The target was a DUF306 domain-containing protein from Alphaproteobacteria, and the sequence used may represent just one of its domains.

Target sequence: MKRFYILLIYILFIKNNPANAIDPLTWESKGNIIREEVIDFPSGKKFISLKHEGGFETSMARYGSYFCSGNIFYNQKGNLEKMIYACEFIDQKGDKFFAIGSRNKGSDTDRSIGRMTIIEGQKFWKNYEGKICIYGLEYVNKTVFIKAKCN

The site lay mostly on its β-strands, where hydrophobic side chains sit among charged ones, with a short stretch of loop alongside. The design began as a helical minibinder of 68 residues that could not be docked there with any certainty.

Starting binder: SALERVLDDMARASPEARRYAEFLRGEDPEDVEVFLSLVASSADSFRPGSPFAIAARRGQELEAYLRQ

A model of the two together, with the target as the first chain:
């Protein structure tokens, strides 16, 4: 009975991989587009330079402000072909972390799912360098809503 | 697969949910699974009909399938 119970605990633990199942870093943000520059190509392709900023909150009792800057290229069918962006996050203690991401596909202009990597972190955030965050994003008018989980 | 079944159910729920399911099919399936699981625990916090509310309900279904 004790051995069977221990095996069941290990099976449950393995199915709930600690790196994936226990609350690692999660964050959500709300922001506004503060600058948008568009180049429309004669073929119907489009290039967008986009900046947004706002507030973020995390599962680590850390919160603050953020700023993102990036570029998006849409093909003539209106599908995202390439996006590259970088973000700076500044928490309530003044500690910063920085992330970059890119996407090479997308079929929607108002929402996306993507990956970003924390490439640099100060103090507390240094422990998160190299973490990959999966995020979901939605635009409502000029406001952007993001939820993310980092592993 | 559990994800395919969840997306099929979503596509039958409403025209808005069908468009959302089509969006999700265009994304990386591993990333979709992570995102749906992320929002499942917060389902009641989203406006009804929003993409996050749709995703949250389907994340709950995905988690239920995985428990079988």
């Amino acid at each position: 009975m004790k051995r069977f119970y221990i095996l069941l605990i290990y099976i449950l633990f393995i199915k709930n991989n600690p790196a994936n199942a226990i609350d690692p870093l999660t964050w959500e943000s709300k922001g506004n587009i503060i600058r948008e520059e568009v180049i429309d190509f004669p073929s119907g392709k489009k290039f967008i330079s986009l900046k947004h900023e706002g507030g973020f909150e995390t599962s680590m009792a850390r919160y603050g402000s953020y700023f993102c800057s990036g570029n998006i290229f849409y093909n003539q069918k209106g599908n995202l072909e390439k996006m590259i962006y970088a973000c700076e996050f500044i928490d309530q203690k003044g500690d910063k972390f920085f992330a970059i991401g890119s996407r090479n596909k997308g079929s929607d202009t108002d929402r996306s799912i993507g990956r970003m990597t924390i490439i640099e972190g100060q103090k507390f955030w240094k422990n998160y360098e190299g973490k990959i965050c999966i995020y979901g994003l939605e635009y409502v008018n000029k406001t952007v809503f993001i939820k993310a989980k980092c592993n | 697969s559990a994800l395919e079944r969840v997306l099929d159910d979503m596509a039958r729920a409403s025209p808005e949910a069908r468009r959302y399911a089509e969006f999700l099919r265009g994304e990386d399936p591993e990333d979709v699974e992570v995102f749906l699981s992320l929002v499942a625990s917060s389902a009641d916090s989203f406006r009804p009909g929003s993409p996050f509310a749709i995703a949250a309900r389907r994340g709950q279904e995905l988690e239920a399938y995985l428990r079988q």

All structures here were computed, and every change in binding is a model's judgment of the interface, not a measurement. Each candidate was made by editing the reference, meaning the leading binder at that point, and its edits were kept only if it outranked that reference.

## Candidate 1: F23L, F52E

F23L and F52E together were predicted to weaken binding. They removed two aromatic rings from the binder, leaving a smaller hydrophobic side chain in helix 2 and an acid in a loop. Neither version had a dependable placement on the target, so no contact could explain the difference.

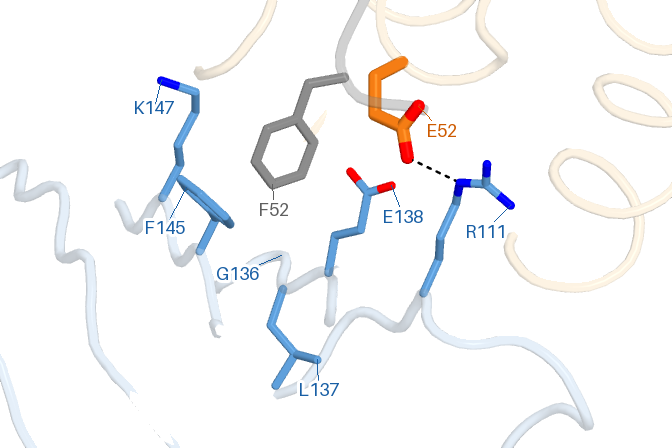
F52E, with the old side chain in gray, the new one in orange and target residues, including Glu138, Phe145 and Lys147, in blue. Each close-up shows one of several predicted models, with close polar atoms joined by dashes; a bond that most other predictions lack is treated as absent in the text.

## Candidate 2: F23N, F35L, F52Y

With F23N, F35L and F52Y, the design was expected to be a weaker binder. Helix 2 traded a ring for a polar amide, helix 3 traded one for leucine, and the loop ring gained a hydroxyl. The docking remained uncertain, and the cause with it.

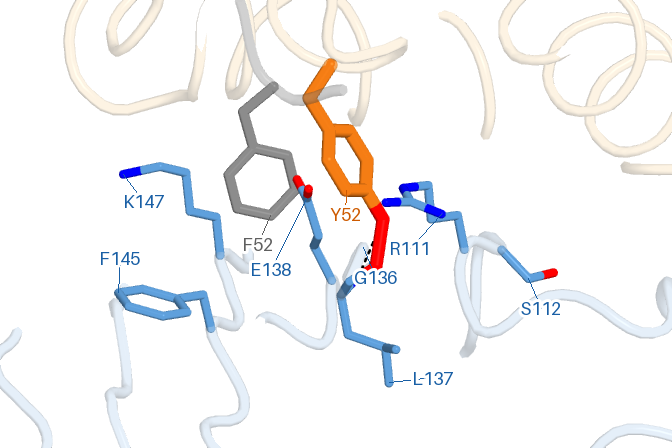
F52Y with the target's Arg111, Glu138, Phe145 and Lys147.

## Candidate 3: D28K, L38H, F52Y

The combination of D28K, L38H and F52Y was expected to hurt. It reversed a charge in one binder loop, made a ring more polar in another and put histidine into helix 3. Again there was no reliable complex from which to read a reason.

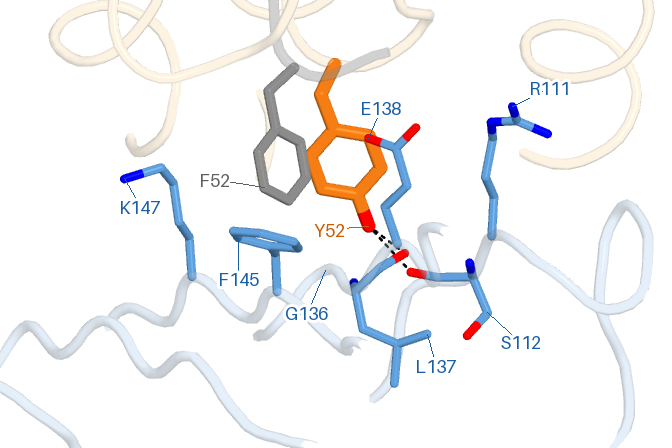
F52Y beside target residues including Gly136, Glu138 and Phe145.

## Candidate 4: F23W, L38I

F23W with L38I was predicted to weaken binding. Both edits preserved hydrophobic character, one enlarging a ring and the other moving a branch closer to the backbone. The binder still found no convincing position, and the starting design remained the reference.

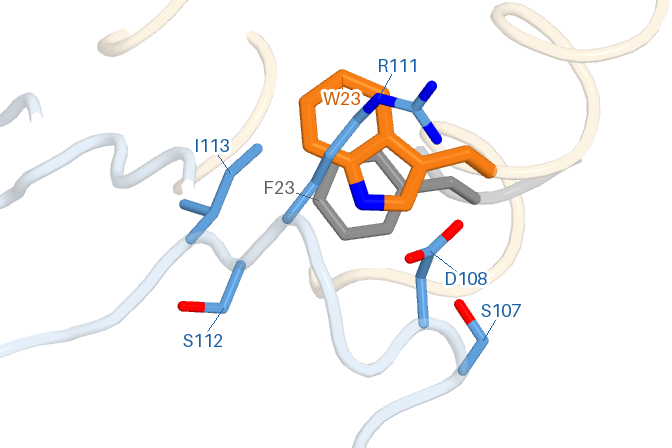
F23W near the target's Arg111, Ser112 and Ile113.

## Candidate 5: A13L, D28Q, F46H

A13L, D28Q and F46H were predicted to strengthen binding greatly, and all three passed into the new reference. The binder now had a credible placement, yet the edited residues hardly took part in it. Its Leu13 in helix 1 and His46 in a loop made no lasting contact with the target, and its loop residue Gln28 only grazed the target's Lys105.

The interface was built from residues that had been there all along, including the binder's Phe23, Phe35, Leu38 and Phe52. The edits may have favored a shape that presented those side chains well, but the contacts did not show how, or which edit mattered.

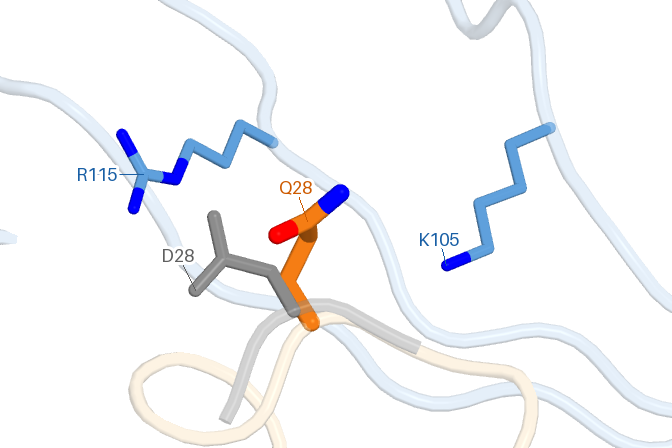
D28Q with the target's Lys105 and Arg115.

## Candidate 6: L24M, D44N, P51S

L24M, D44N and P51S gave what was expected to be a much weaker binder. Methionine in helix 2 leaned more fully on the target's Ile113 than leucine had, and the loop serine formed hydrogen bonds with the target's Arg111 and Glu138. However, the binder's Pro51 had rested against the target's Phe145, and its Asp44 had formed a salt bridge with the target's Lys147, despite lying near the like-charged target residue Glu28. Both contacts disappeared. The new hydrogen bonds, which must compete with water, apparently could not compensate.

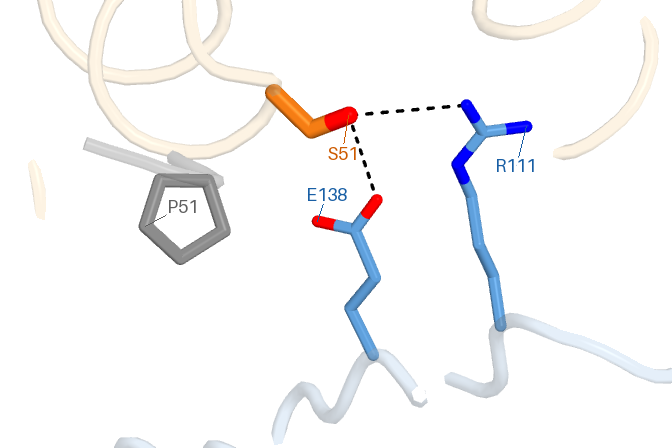
P51S with the target's Arg111 and Glu138, the old binder laid onto the new pose.

## Candidate 7: E16Y, D44E

E16Y and D44E were expected to hurt. In helix 2, where glutamate had only brushed the target's Arg111, tyrosine lay against that residue and made hydrogen bonds to its backbone and to the target's Asp110. At binder position 44, though, the longer acid lost the bridge to the target's Lys147, so charge alone did not preserve it.

The rest of the interface shifted too. The binder's Leu24 and Phe35 gained contacts, but its Phe23 left the target's Ile113, its Pro51 left the target's Phe145, and its Arg19 approached the like-charged target residue Arg111. One better-connected residue had not made a better interface.

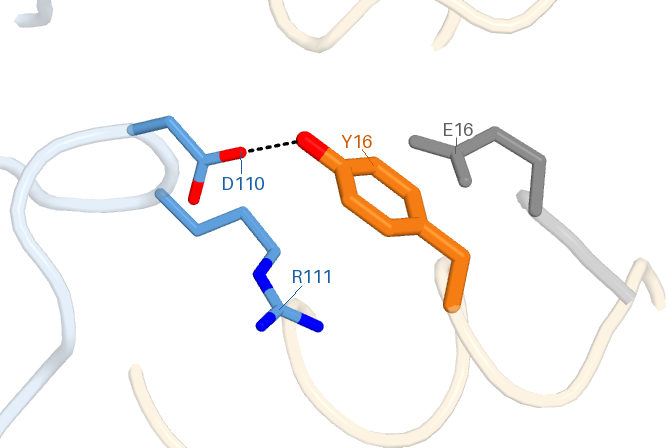
E16Y with the target's Asp110 and Arg111.

## Candidate 8: F23L, L38F, S42P

F23L, L38F and S42P were predicted to weaken binding sharply, and the complex became too uncertain to interpret. In the reference, the binder's Phe23 had covered the target's Arg111, Ser112 and Ile113. Its Leu38 had nestled among the target's Thr26, Lys147, Ala148 and Lys149, and its Ser42 had hydrogen-bonded to that same Lys147. Proline has no hydroxyl or backbone NH to offer such a bond, but the two size changes could also have contributed.

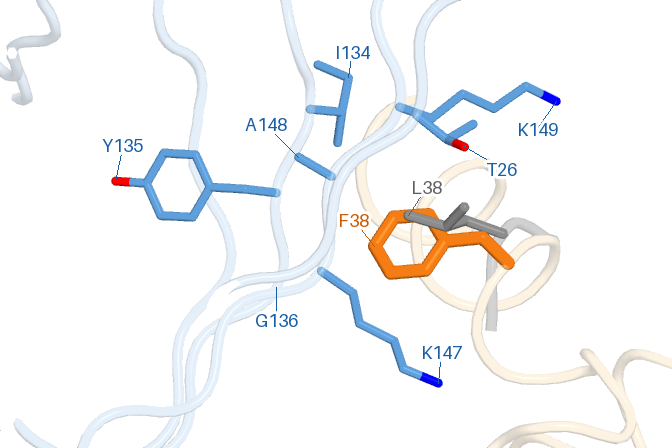
L38F among target residues including Thr26, Lys147, Ala148 and Lys149.

## Candidate 9: E16K, L38V, P51S

A large loss of binding was predicted for E16K, L38V and P51S, which left no trustworthy docking. Lysine put a positive charge where the binder had skimmed the target's Arg111. Valine shortened the side chain that had reached the target's Thr26 and Ala148, and serine removed the proline ring from the target's Phe145. Repulsion and lost packing were both plausible causes.

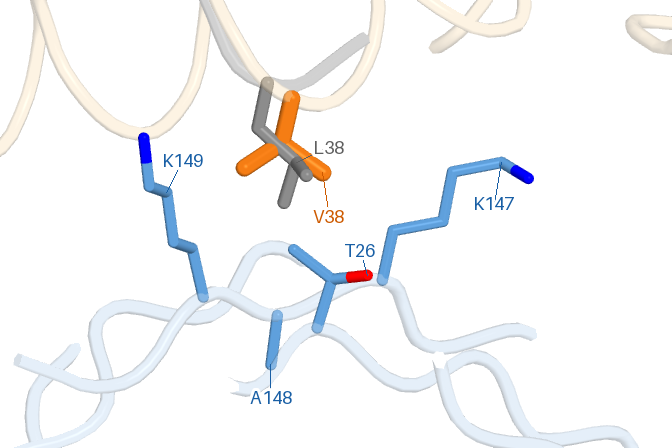
L38V with the target's Thr26, Lys147, Ala148 and Lys149.

## Candidate 10: F23E, E27Q, F35I

F23E, E27Q and F35I were expected to hurt badly, and the binder lost its defined position. All three original residues had touched the target's Ile113. The binder's loop residue Glu27 had also formed a salt bridge with the target's Arg103, which neutral glutamine cannot do, and its Phe35 had lain over the target's Gly136. A glycine leaves a strand's surface open for a flat ring, so this candidate probably gave up both close packing and a charge pair.

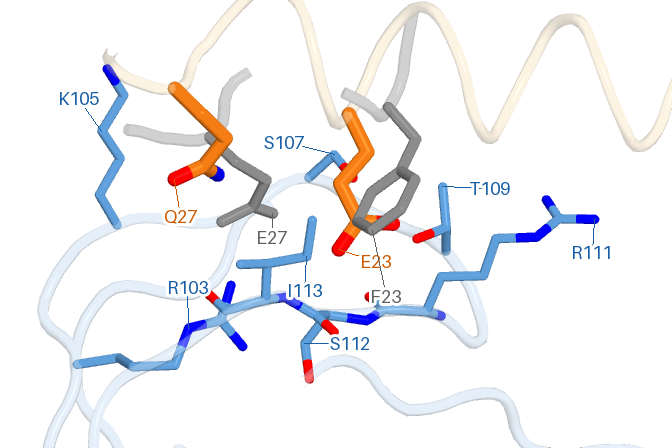
F23E and E27Q near the target's Arg103, Arg111 and Ile113, the variant laid onto the earlier design's pose.

## Candidate 11: F23I, E30D

The pair F23I and E30D was expected to make a far weaker binder. Isoleucine kept contact with the target's Arg111 but did not reach Ser112 or Ile113, as the ring had. In helix 3, the binder's Glu30 had formed a salt bridge with the target's Arg115, and the shorter aspartate lost it. Elsewhere, the binder's Leu24 moved against the target's Ile113, and its Pro51 shifted from the target's Phe145 to Arg111. Each edit kept the residue's general chemistry, which suggested that reach and shape mattered as well.

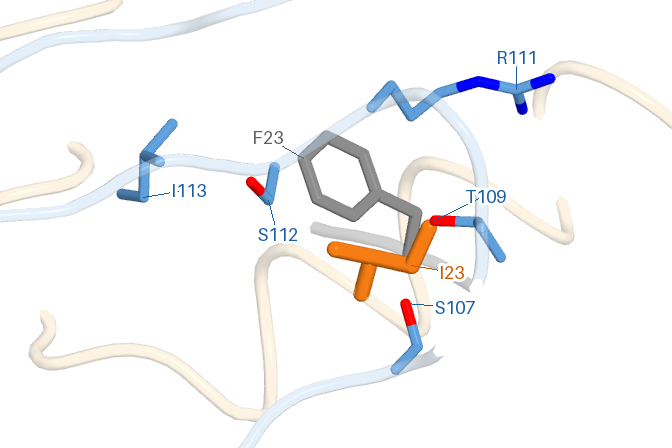
F23I with the target's Arg111, Ser112 and Ile113.

## Candidate 12: D31E, F35W, F52M

D31E, F35W and F52M were predicted to weaken binding severely, leaving the placement unresolved. The binder's Asp31, in helix 3, had sat against the target's Arg115 and Ile134 and formed a salt bridge with the arginine. A longer acid there, or a larger ring over the target's Gly136, may have disturbed a close fit. Methionine also removed the aromatic face that the binder's Phe52 had presented to the target's Phe145 and Lys147.

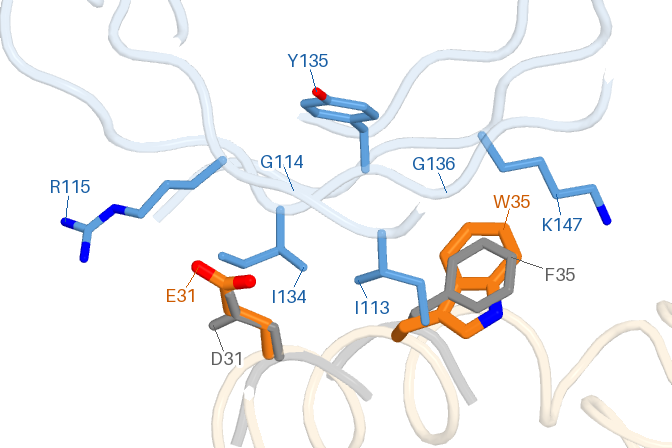
F35W and D31E with target residues including Ile113, Arg115, Ile134 and Gly136.

## Candidate 13: L38G, F52H

L38G and F52H were expected to hurt a great deal, and no clear binding arrangement survived. Both original residues had touched the target's Lys147, whose long carbon chain offers a hydrophobic surface below its charged tip. Glycine removed one side chain entirely and may have loosened helix 3, while histidine made the other smaller and more polar.

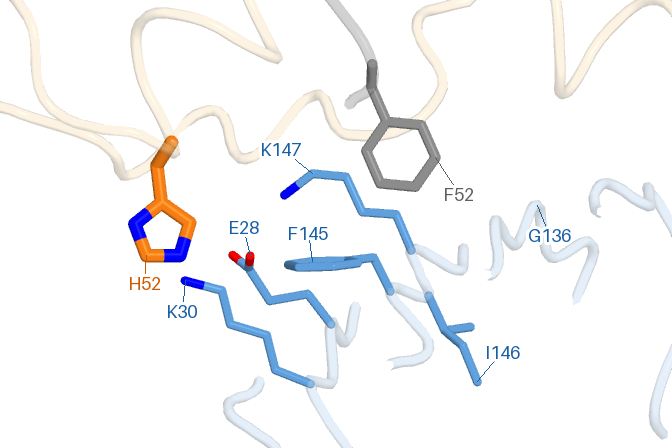
F52H near the target's Phe145, Ile146 and Lys147, the variant laid onto the earlier design's pose.

## Candidate 14: D31E, S42I, S45R

With D31E, S42I and S45R, predicted binding became much weaker and the docking unreliable. Isoleucine removed the binder hydroxyl that had been available to the target's Lys147. Arginine added a positive charge at a loop position that had lightly touched the same lysine. The acid facing the target's Arg115 was also lengthened again, so the loss could not be assigned to the loop alone.

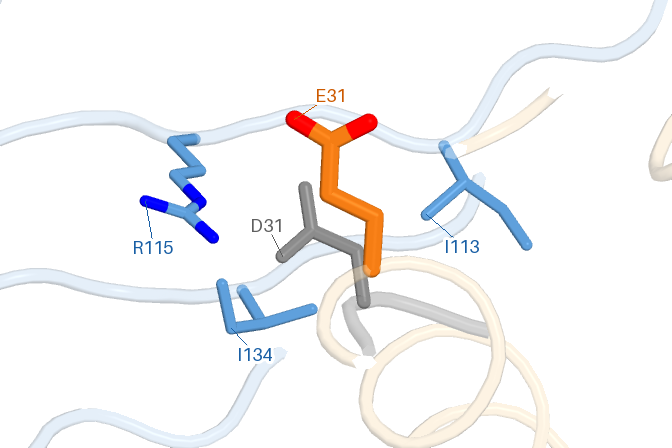
D31E with the target's Ile113, Arg115 and Ile134, the variant laid onto the earlier design's pose.

## Candidate 15: F23Y, L38F, F52Y

F23Y, L38F and F52Y were expected to yield a much weaker binder. The binder's Phe38 kept the target neighbors that leucine had. Its Tyr23 shifted toward the target's Gly106 and Ser107 and hydrogen-bonded to the backbone of Ile113, giving up the packing against Arg111 and the Ile113 side of the patch. Its Tyr52 left the target's Phe145 and Lys147 and only skimmed Arg111, while its Pro51 also lost Phe145.

The binder's Arg19 gained a salt bridge with the target's Asp108, but its Glu16 came near the like-charged target residue Asp110. The added hydroxyls may have drawn the rings away from hydrophobic surfaces that suited them.

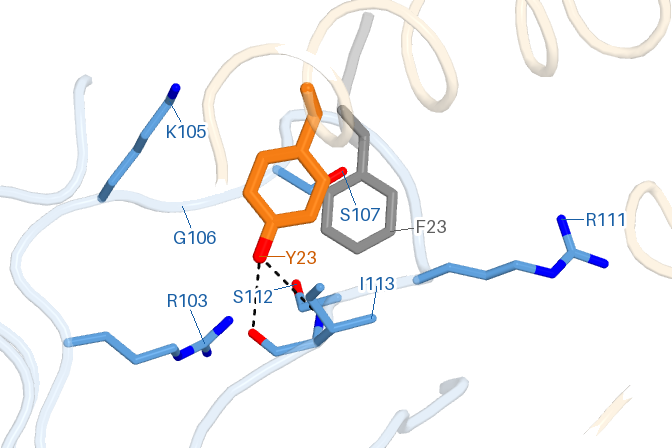
F23Y with target residues including Gly106, Ser107, Ser112 and Ile113, the old binder laid onto the new pose.

## Candidate 16: E27D, F35Y, F52I

E27D, F35Y and F52I were predicted to weaken binding substantially, and the binder's position was again in doubt. Aspartate shortened the acid that had reached the target's Arg103. Tyrosine added a hydroxyl to the ring over the target's Ile113 and Gly136, and isoleucine replaced the ring beside the target's Phe145. Any of these might have spoiled the fit.

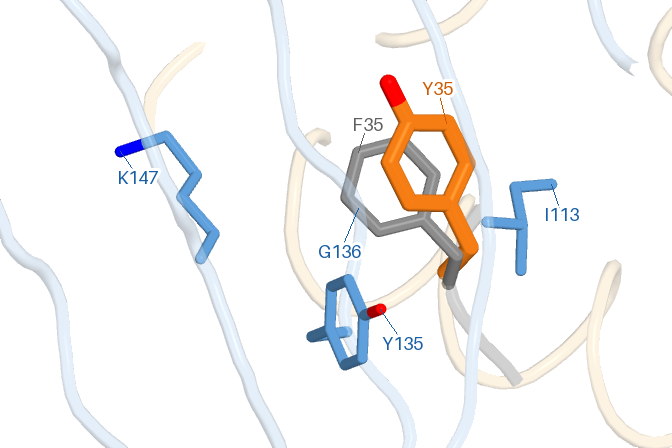
F35Y with the target's Ile113, Tyr135, Gly136 and Lys147.

## Candidate 17: V34L, P51K, F52T

V34L, P51K and F52T were expected to hurt considerably, and they produced no dependable complex. Leucine enlarged the helix 3 residue that had rested on the target's Ile134. The loop edits replaced both binder residues covering the target's Phe145 with polar ones, and added a positive charge to a region already rich in them. Losing that hydrophobic cover was a likely contributor.

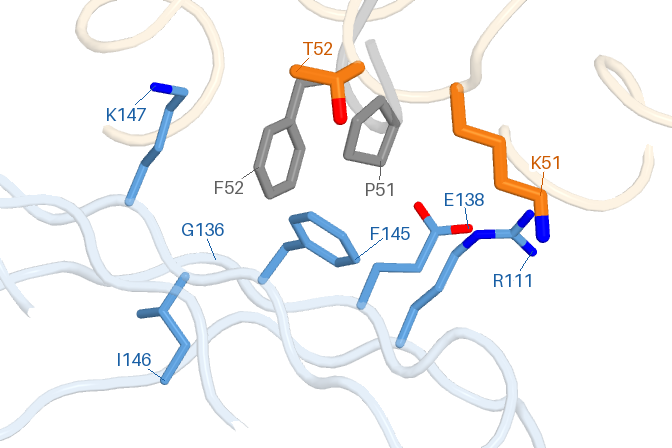
F52T and P51K near the target's Arg111, Phe145 and Lys147, the variant laid onto the earlier design's pose.

## Candidate 18: I54L, R58F

I54L and R58F were predicted to strengthen binding, and both were carried into the new reference. These positions lay in the binder's helix 4, and neither made sustained contact with the target before or after, so direct contacts did not explain the gain. Leucine favors helices more than isoleucine does, and replacing arginine removed a positive charge. Either might have helped indirectly, perhaps by steadying the nearby loop that held the binder's Pro51 and Phe52.

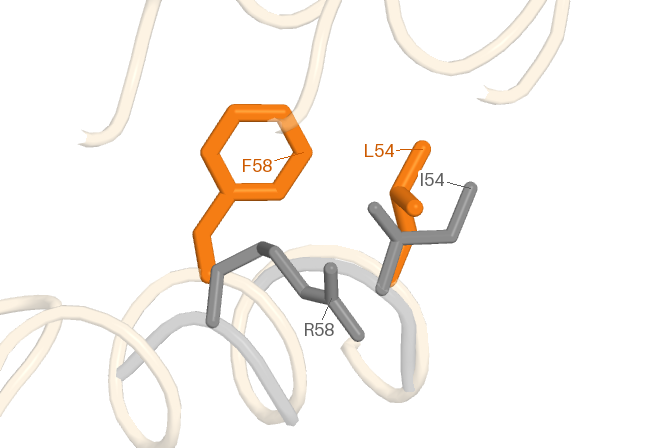
I54L and R58F, with no target residue close enough to be drawn.

## Candidate 19: Y20W, F35N

Y20W with F35N was expected to be a far weaker binder, and its docking could no longer be trusted. The binder's Tyr20, in helix 2, had lain against the target's Arg111, and tryptophan added bulk there. Its Phe35 had spanned the target's Ile113, Tyr135 and Gly136, a surface that a small polar amide would probably cover poorly. Both edits were dropped.

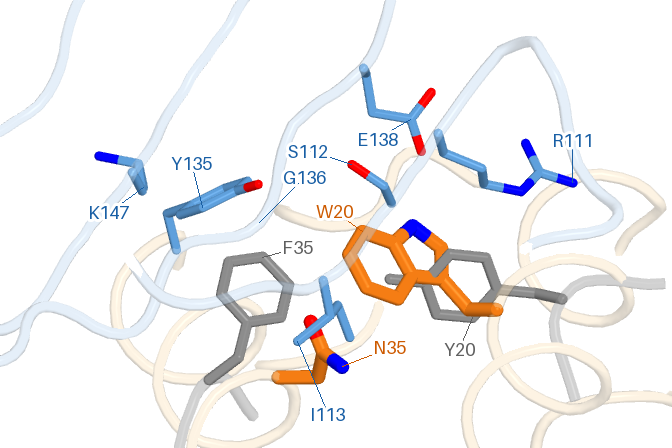
F35N and Y20W near the target's Arg111, Ile113, Tyr135 and Gly136, the variant laid onto the earlier design's pose.

## The final design

The best design overall was candidate 18, carrying A13L, D28Q, F46H, I54L and R58F. It had a confidently modelled interface and was predicted to bind far more strongly than the starting design.

Final binder: SALERVLDDMARLSPEARRYAEFLRGEQPEDVEVFLSLVASSADSHRPGSPFALAARFGQELEAYLRQ

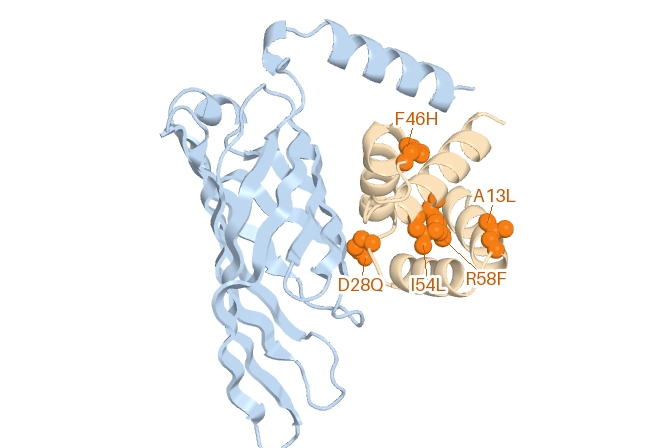
The whole final complex, with the target in pale blue, the binder in pale orange and the side chains that differ from the start as orange spheres.

## What this target wants

The predictions favored hydrophobic cover across the target's strands. On the binder, that meant phenylalanine at position 23 against the target's Arg111, Ser112 and Ile113, and another at 35 over Ile113, Tyr135 and Gly136. The binder's Pro51 and Phe52 covered the target's Phe145, with Phe52 also reaching Glu138, Ile146 and Lys147. The binder's Leu38 sat by the target's Thr26 and Lys147 through Lys149, its Val34 on Ile134, and its Tyr20 on Arg111.

Around that packing, the predictions favored acids of the right length facing the target's positive charges: binder Glu27 to Arg103, Asp31 to Arg115 and Asp44 to Lys147.

They disfavored candidates that shrank or enlarged the phenylalanines, made them more polar, neutralized or resized the acids, or added positive charge near the target's arginines and lysines. Because edits always came in groups, these were patterns and not verdicts on single residues. Both predicted gains came from positions with little or no target contact, so the favored approach was to preserve the contacting side chains and vary the scaffold that held them.